Biochemist: Which surface of the target, a bacterial DUF2190 family protein, does our nanobody cover?

The target is: MNARYWQKGETLDYTATKEAVTNGQVVSLGGRIGVAGNDIAKGETGALHVTGVFIMEKAASVTVTMGAALYFDESEEKITTVAAGNVPAGYAAADAGASDATVLVNIGDPNGAAAEVAAVHDSLALKDTSGKVYDITVSTSGTLTATARE

The starting nanobody is: QVQLVESGGGLVQAGGSLRLSCAASRRTIISYPMAWFRQAPGKEREFVAKISKSGLYTTYGDSVKGRFTISRDNAEYLVYLQMDSLKPEDTAVYYCAAEKPDGRDTRDPKNYYWGQGTQVTVSS

A model of the two together, with the target as the first chain:
């Protein structure tokens, strides 16, 4: 199977199967976000921007530095710096202060792996505040043991 | 001021259905994520469901997931809670709520403006 060119991909066709979408609304695709380029009635297909820098609502009390990885909080419909439970949105195109209501987001690079699946480890190496390394293991009864590295 | 008026509560047999409504001002409906909470006698207020301003994103408490559906009609300034497969454990006062702009914990009751509540009683 060979690949062939289809389109430039700055916008994608999006079908609003659950609810209607309004122009400028942020739409989660799970692994990234897009911004609706027109009003899209329920069951209709419209344009979704998947590249570009957009002005988006920012979570309260969150300070953002230019280049920081950003995430879309679906329940609040706001941009945050917290990755856990949120959708990769891209990165900050400029600083935003804690009291700013908005942030500039470059959505073309989502910055994100999908939510990381928790790995299962036989042990963990942890460093205390003095720099000493311990190996942490768990017994078959659930007891944690820290063993200093020689 | 944020004003929320619940309706649609009542007595229903286990396995039955009810639809609760929450009326609010246009400004409230278009400005805030909306939620339902419930409080059984002697218990703390429990998160039931939340819907984002756009209506695109919904969240449910574990005990109601799959049985309850939150929706909104921004044109009529209403928020609904469709409750199916009701159980005696669902008996409570149900509150409509609007999320305050600074809500960091979307399930903390202190982050919401509250309606007066409507009683739902599920008989066995």
């Amino acid at each position: 199977m060979n690949a062939r060119y289809w389109q430039k991909g700055e916008t994608l066709d999006y079908t609003a199967t659950k609810e209607a979408v309004t122009n400028g609304q942020v739409v989660s695709l799970g692994g990234r976000i897009g911004v609706a380029g027109n009003d899209i009635a329920k069951g209709e297909t419209g344009a979704l921007h998947v590249t570009g820098v957009f002005i988006m609502e920012k979570a309260a009390s969150v300070t953002v530095t230019m280049g920081a990885a950003l995430y879309f909080d679906e329940s609040e419909e706001k941009i945050t710096t917290v990755a856990a439970g949120n959708v990769p949105a891209g990165y900050a195109a400029a600083d935003a202060g804690a009291s700013d209501a908005t942030v500039l987001v470059n959505i073309g690079d989502p910055n994100g792996a999908a939510a990381e699946v928790a790995a299962v480890h036989d042990s963990l190496a942890l460093k205390d505040t003095s720099g000493k390394v311990y190996d942490i293991t768990v017994s078959t009864s659930g007891t944690l043991t820290a063993t200093a590295r020689e | 001021q944020v004003q929320l008026v619940e309706s649609g509560g009542g007595l229903v047999q286990a396995g039955g259905s009810l639809r609760l409504s929450c009326a609010a001002s246009r400004r409230t409906i278009i400005s805030y994520p909306m939620a339902w909470f419930r409080q059984a006698p002697g218990k703390e207020r429990e998160f039931v469901a939340k819907i984002s301003k756009s209506g695109l994103y919904t969240t449910y408490g574990d005990s109601v997931k799959g049985r309850f559906t939150i929706s909104r009609d921004n044109a009529e300034y209403l928020v609904y809670l469709q409750m199916d497969s009701l159980k005696p454990e669902d008996t409570a006062v149900y509150y409509c709520a609007a999320e305050k702009p600074d809500g960091r914990d979307t399930r903390d009751p202190k982050n919401y403006y509250w309606g007066q509540g409507t009683q739902v009683t599920v008989s066995s």

Structural biologist: It covers a glutamate-rich patch of strands and loops, including target Gln25 to Ser28, Glu57, Phe72 and Glu74 to Glu77, mainly with its CDR2 loop. Numbering is sequential along each chain, not by an antibody scheme. All structures and outcomes here are computed, not measured.

Biochemist: With that design as the baseline, what do Asp102Phe, Arg104Lys and Thr106Ser do?

Structural biologist: They are predicted to weaken binding greatly. In the binder's CDR3, Asp102 only grazes target Ala60, Thr106 brushes target Ser75 and Glu76, and Arg104 has no steady partner. The variant cannot be placed reliably, which such light contacts do not explain.

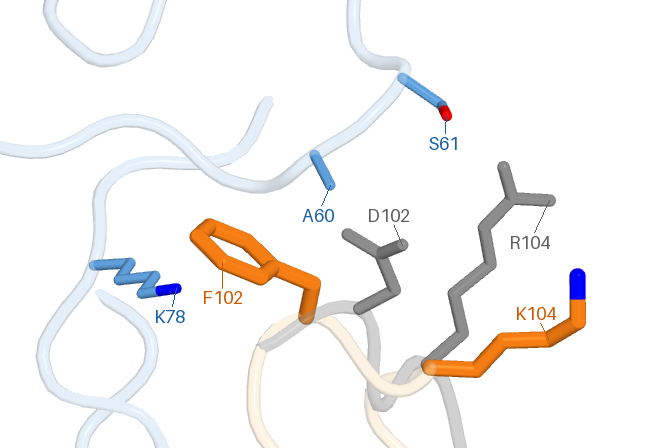
Asp102Phe and Arg104Lys near target Ala60, Ser61 and Lys78, with old side chains gray, new ones orange and target residues blue. Each close-up shows one of several predicted models, with close polar atoms joined by dashes; the discussion ignores those that don't recur across predictions.

Biochemist: What about Lys53Arg with Tyr57Phe, in CDR2?

Structural biologist: That is a far poorer predicted binder, with no dependable pose. Binder Lys53 originally forms a salt bridge with target Glu57, while binder Tyr57 hydrogen-bonds to the backbone of target Val26 and Ser28. Phenylalanine lacks the hydroxyl for those bonds, though arginine's bulkier tip may also matter.

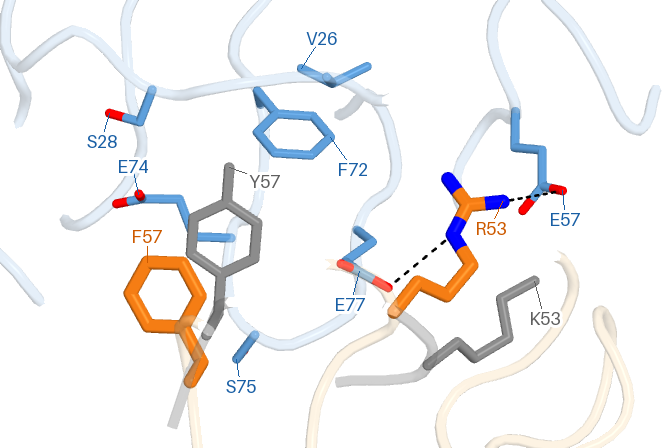
Tyr57Phe and Lys53Arg with target Val26, Ser28, Glu57, Phe72 and Glu77.

Biochemist: And Ser54His with Gly103Asn?

Structural biologist: Predicted binding is sharply reduced. Binder Ser54 hydrogen-bonds to target Gln25 and Glu77, whereas Gly103 in CDR3 hardly meets target Glu76. The new contacts are uncertain, but a histidine ring may not fit where the small hydroxyl sits.

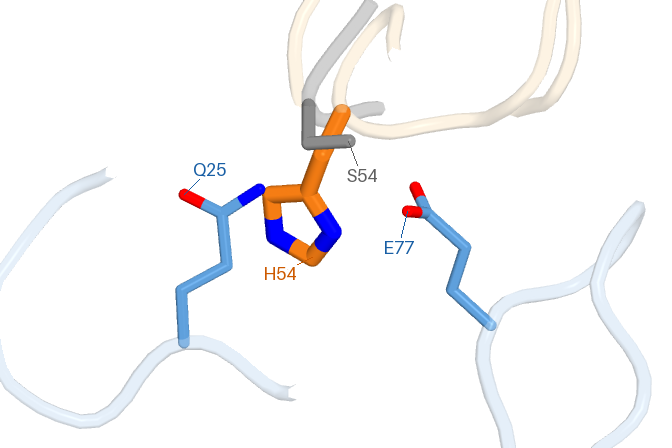
Ser54His beside target Gln25 and Glu77.

Biochemist: How do Ser52Ala, Gly55Asn and Tyr57Asp fare?

Structural biologist: The calculation strongly disfavors them and finds no convincing complex. Binder Ser52 hydrogen-bonds to target Glu77, which alanine's side chain cannot do, and binder Gly55 skims target Glu19. Binder Tyr57 rests against target Ser28, Phe72, Glu74 and Glu77, so aspartate plausibly trades packing for charge repulsion.

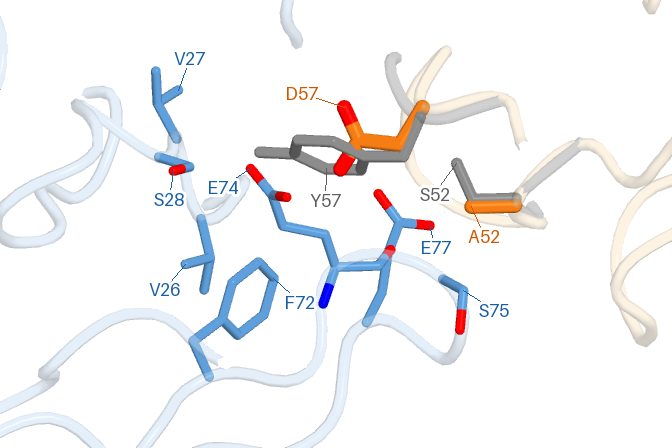
Tyr57Asp and Ser52Ala, laid onto the baseline pose, with target Ser28, Phe72, Glu74 and Glu77.

Biochemist: What happens with Lys50Asn and Asp102Trp?

Structural biologist: They are predicted to impair binding severely. Lys50 in CDR2 pairs with target Glu76, a salt bridge that neutral asparagine cannot keep. Tryptophan adds bulk near target Ala60. With the variant's position unresolved, either replacement could be responsible.

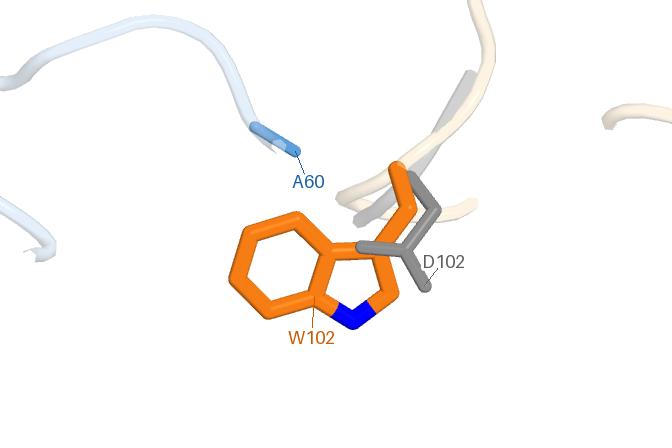
Asp102Trp, laid onto the baseline pose, near target Ala60.

Biochemist: What of Tyr57Trp with Thr59Ser?

Structural biologist: Predicted binding falls steeply, and no clear pose emerges. Thr59 in CDR2 only brushes target Ser75, so suspicion falls on binder position 57. Tryptophan is still aromatic, but probably cannot reproduce tyrosine's bonds to the target backbone.

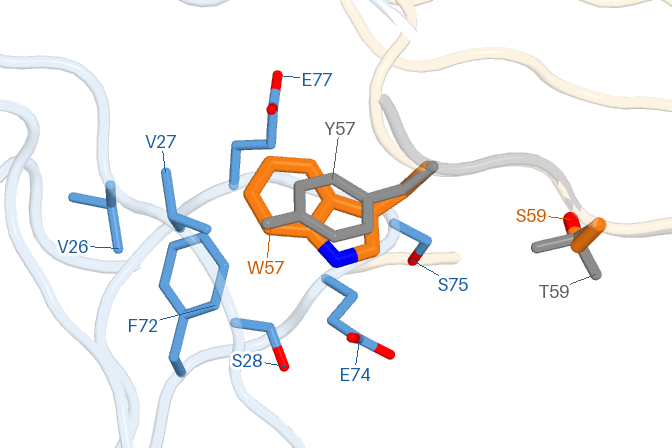
Tyr57Trp and Thr59Ser, laid onto the baseline pose, with target Val26, Ser28, Phe72 and Ser75.

Biochemist: And Tyr57Leu with Thr106Asn?

Structural biologist: This too is a much poorer predicted binder, with uncertain contacts. Leucine offers neither a flat ring against target Phe72 nor a hydroxyl for the target backbone. That seems likelier to matter than binder Thr106's faint contacts, though the trial does not separate them.

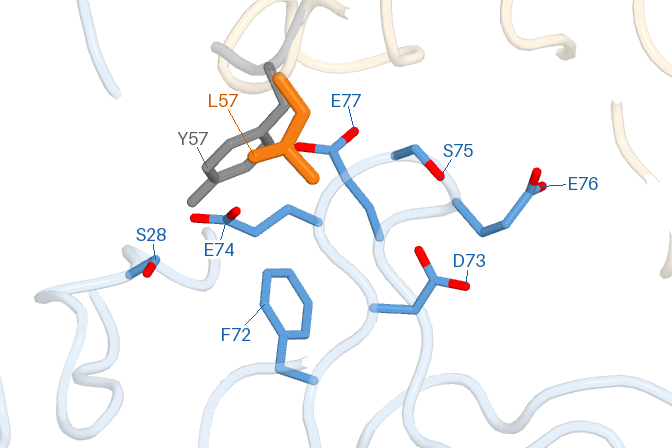
Tyr57Leu, laid onto the baseline pose, with target Ser28, Phe72, Glu74 and Glu77.

Biochemist: What comes of Pro33Arg, Glu99His and Lys100Arg?

Structural biologist: They are heavily disfavored by the calculation. Pro33 in CDR1 grazes target Ser75 and Glu76. In CDR3, Lys100 has no steady partner, and Glu99 sits near the like-charged target Glu76. Removing that repulsion and adding positive charge looks helpful, yet no reliable pose results, so charge alone seems insufficient.

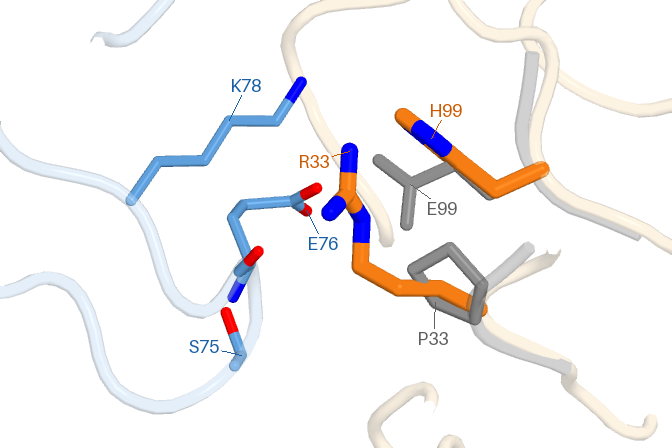
Pro33Arg and Glu99His, laid onto the baseline pose, with target Ser75, Glu76 and Lys78.

Biochemist: How about Lys50Tyr, Lys53Arg and Gly55Tyr?

Structural biologist: Predicted binding is greatly reduced, leaving the new contacts unknown. The binder lysines that pair with target Glu76 and Glu57 both change, and only position 53 stays positive. Replacing the flexible glycine near target Glu19 with a large ring might also strain CDR2.

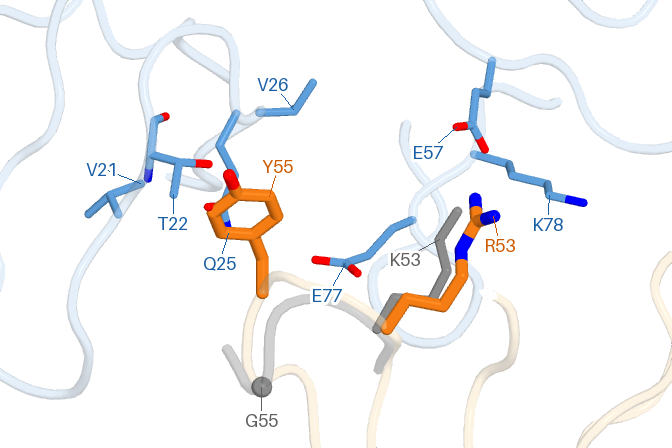
Lys53Arg and Gly55Tyr, laid onto the baseline pose, with target Val21, Gln25, Glu57 and Glu77.

Biochemist: What do Ile29Phe, Pro33His and Gly103Ala do?

Structural biologist: They are predicted to improve binding, and all three enter the baseline. Where proline made only glancing contact, binder His33 hydrogen-bonds to the backbone of target Glu76 and lies against Glu76 and Glu77. Binder position 29 has no steady contact before or after, and Ala103 loses glycine's faint touch on target Glu76.

Elsewhere, binder Lys50 gains packing and a hydrogen bond to the backbone at target Ser75, while binder Ser54 loses its bond to target Gln25 and binder Leu56 leaves target Glu19. Histidine's polar ring plausibly suits this acidic stretch, but its effect is not isolated.

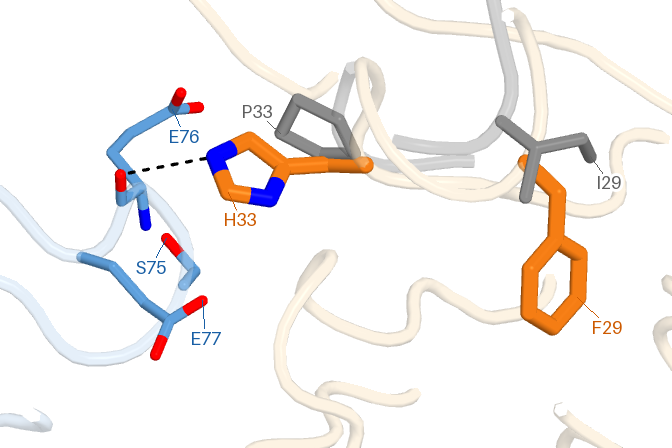
Pro33His and Ile29Phe with target Ser75, Glu76 and Glu77.

Biochemist: On that baseline, what about Gly55His, Leu56Arg and Thr106Asn?

Structural biologist: The result is a far poorer predicted binder that cannot be positioned with confidence. In the baseline, binder Leu56 lies against target Val21 and Gln25, and binder Thr106 now leans on target Glu76. More polar replacements may spoil that packing, and histidine could crowd the loop near target Glu19.

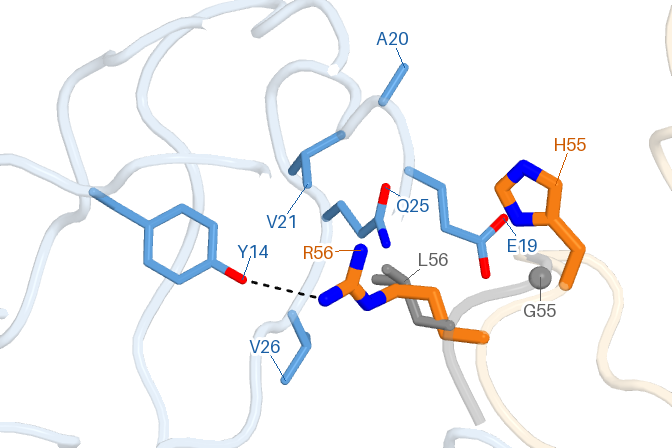
Leu56Arg and Gly55His with target Glu19, Val21 and Gln25.

Biochemist: And Ile30Ser with Ser31Asn?

Structural biologist: This pair is predicted to strengthen binding and joins the baseline. Neither CDR1 position contacts the target steadily, before or after, though binder Leu56 regains its packing against target Glu19. An indirect effect on loop shape is possible, but the contacts do not establish a cause.

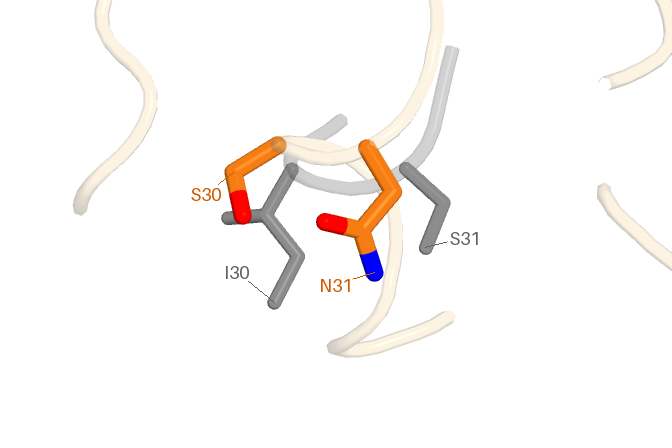
Ile30Ser and Ser31Asn, with no target residue close enough to draw.

Biochemist: How do Lys50Ile, Thr59Pro and Asp102Tyr compare with that?

Structural biologist: Predicted binding is much weaker, with no trustworthy pose. Binder Lys50 touches target Ser75 and pairs with Glu76, and isoleucine removes its charge. Proline could distort the binder backbone near target Ser75, and tyrosine may be too large where binder Asp102 now meets target Ala60.

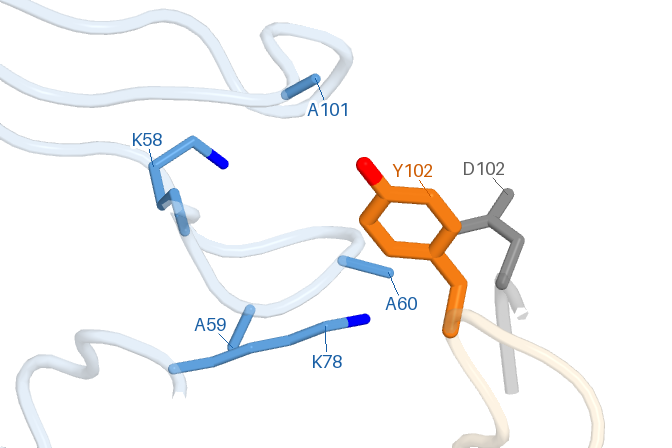
Asp102Tyr, laid onto the baseline pose, with target Lys58, Ala60 and Lys78.

Biochemist: What about Ser52Gln with Arg104Asn?

Structural biologist: The calculation strongly disfavors them. In this baseline, binder Ser52 hydrogen-bonds to target Glu77, and binder Arg104 to target Ser61. The new arrangement is unresolved, but although both replacements are polar, glutamine may be too long and asparagine too short.

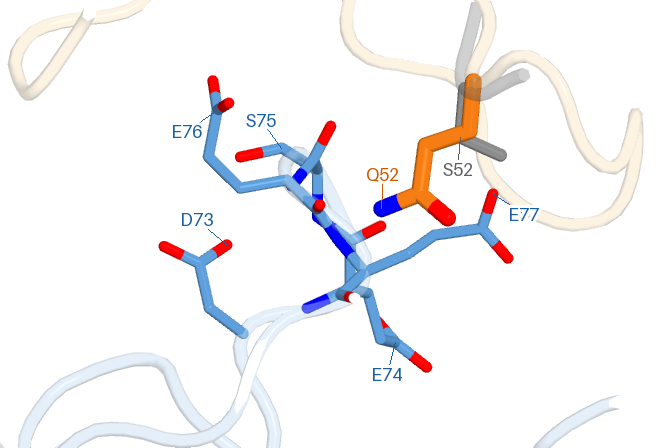
Ser52Gln, laid onto the baseline pose, beside target Asp73 to Glu77.

Biochemist: And Ser54Glu with Arg104Asp?

Structural biologist: They are predicted to impair binding greatly, and give no settled pose. Glutamate puts negative charge where binder Ser54 bonds to target Glu77, and aspartate lacks arginine's reach toward target Ser61. Repulsion from this acidic surface may compound a poor fit.

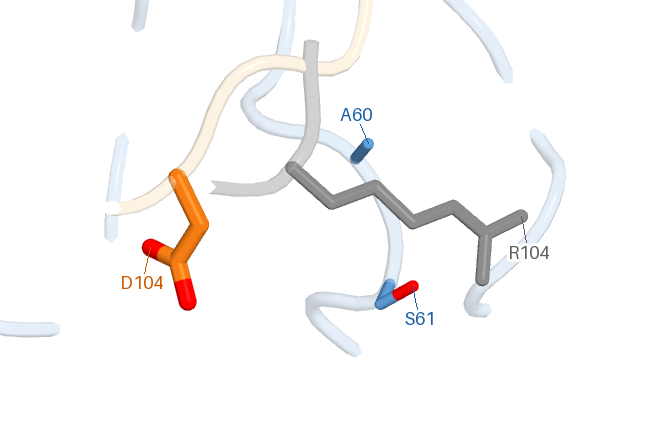
Arg104Asp, laid onto the baseline pose, near target Ala60 and Ser61.

Biochemist: What happens with Lys53Asn and Leu56Ile?

Structural biologist: Predicted binding drops sharply, and the new contacts are unclear. Asparagine cannot form the salt bridge to target Glu57. Binder Leu56 makes a backbone hydrogen bond to target Lys18 and nestles against Glu19, Val21 and Gln25, a fit that isoleucine's branching nearer the backbone might disturb.

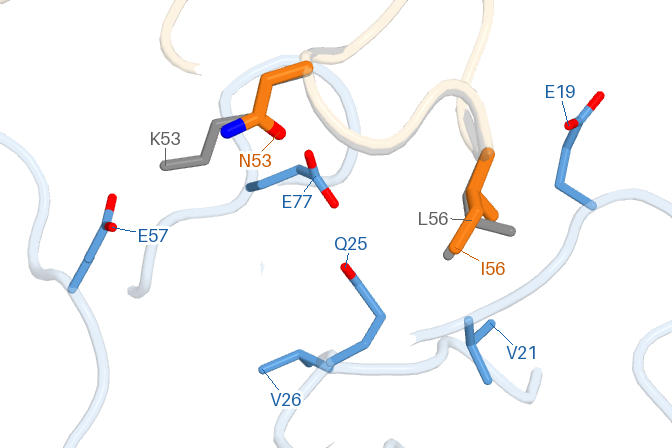
Leu56Ile and Lys53Asn, laid onto the baseline pose, with target Glu19, Val21, Gln25 and Glu57.

Biochemist: How do Lys50Tyr, Ser54Val and Arg104Tyr fare?

Structural biologist: They make a much poorer predicted binder, without a reliable placement. The original side chains bond to target Glu76, Glu77 and Ser61, respectively. The tyrosines remove positive charge and valine has no hydroxyl, so several polar links are probably lost together.

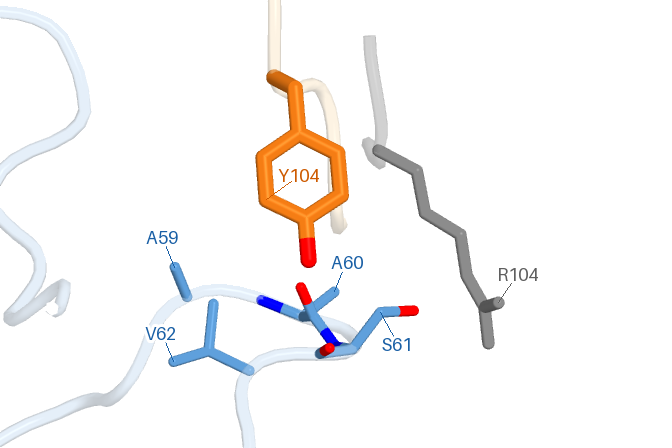
Arg104Tyr, laid onto the baseline pose, near target Ala59 to Val62.

Biochemist: Which design is best overall?

Structural biologist: The one carrying Ile29Phe, Ile30Ser, Ser31Asn, Pro33His and Gly103Ala. It is a far better predicted binder than the start, with a confidently modelled interface.

Its sequence is: QVQLVESGGGLVQAGGSLRLSCAASRRTFSNYHMAWFRQAPGKEREFVAKISKSGLYTTYGDSVKGRFTISRDNAEYLVYLQMDSLKPEDTAVYYCAAEKPDARDTRDPKNYYWGQGTQVTVSS

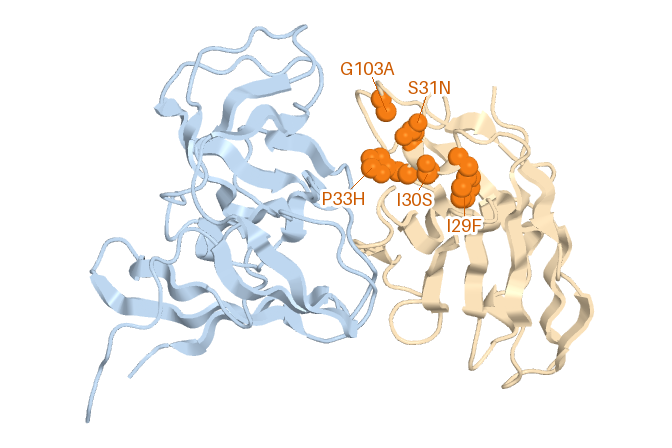
The whole final complex, with the target pale blue, the binder pale orange and side chains that differ from the start as orange spheres.

Biochemist: So what does this target want from a binder?

Structural biologist: The predictions favor an intact CDR2: lysines at binder positions 50 and 53 for target Glu76 and Glu57, small hydroxyl side chains at binder 52 and 54 for target Glu77, and leucine at binder 56 against target Val21 and Gln25. Binder Tyr57 supplies both a ring for packing and a hydroxyl for the target backbone. In CDR1, they favor the combination containing His33, against target Glu76 and Glu77, and small polar residues at binder 30 and 31.

They argue against enlarging the CDR2 serines or Gly55, removing the salt bridges, adding acidic groups near the target's glutamates, or disturbing binder Asp102, Arg104 and Thr106. Because every trial combines replacements, each of these single-position preferences remains an inference.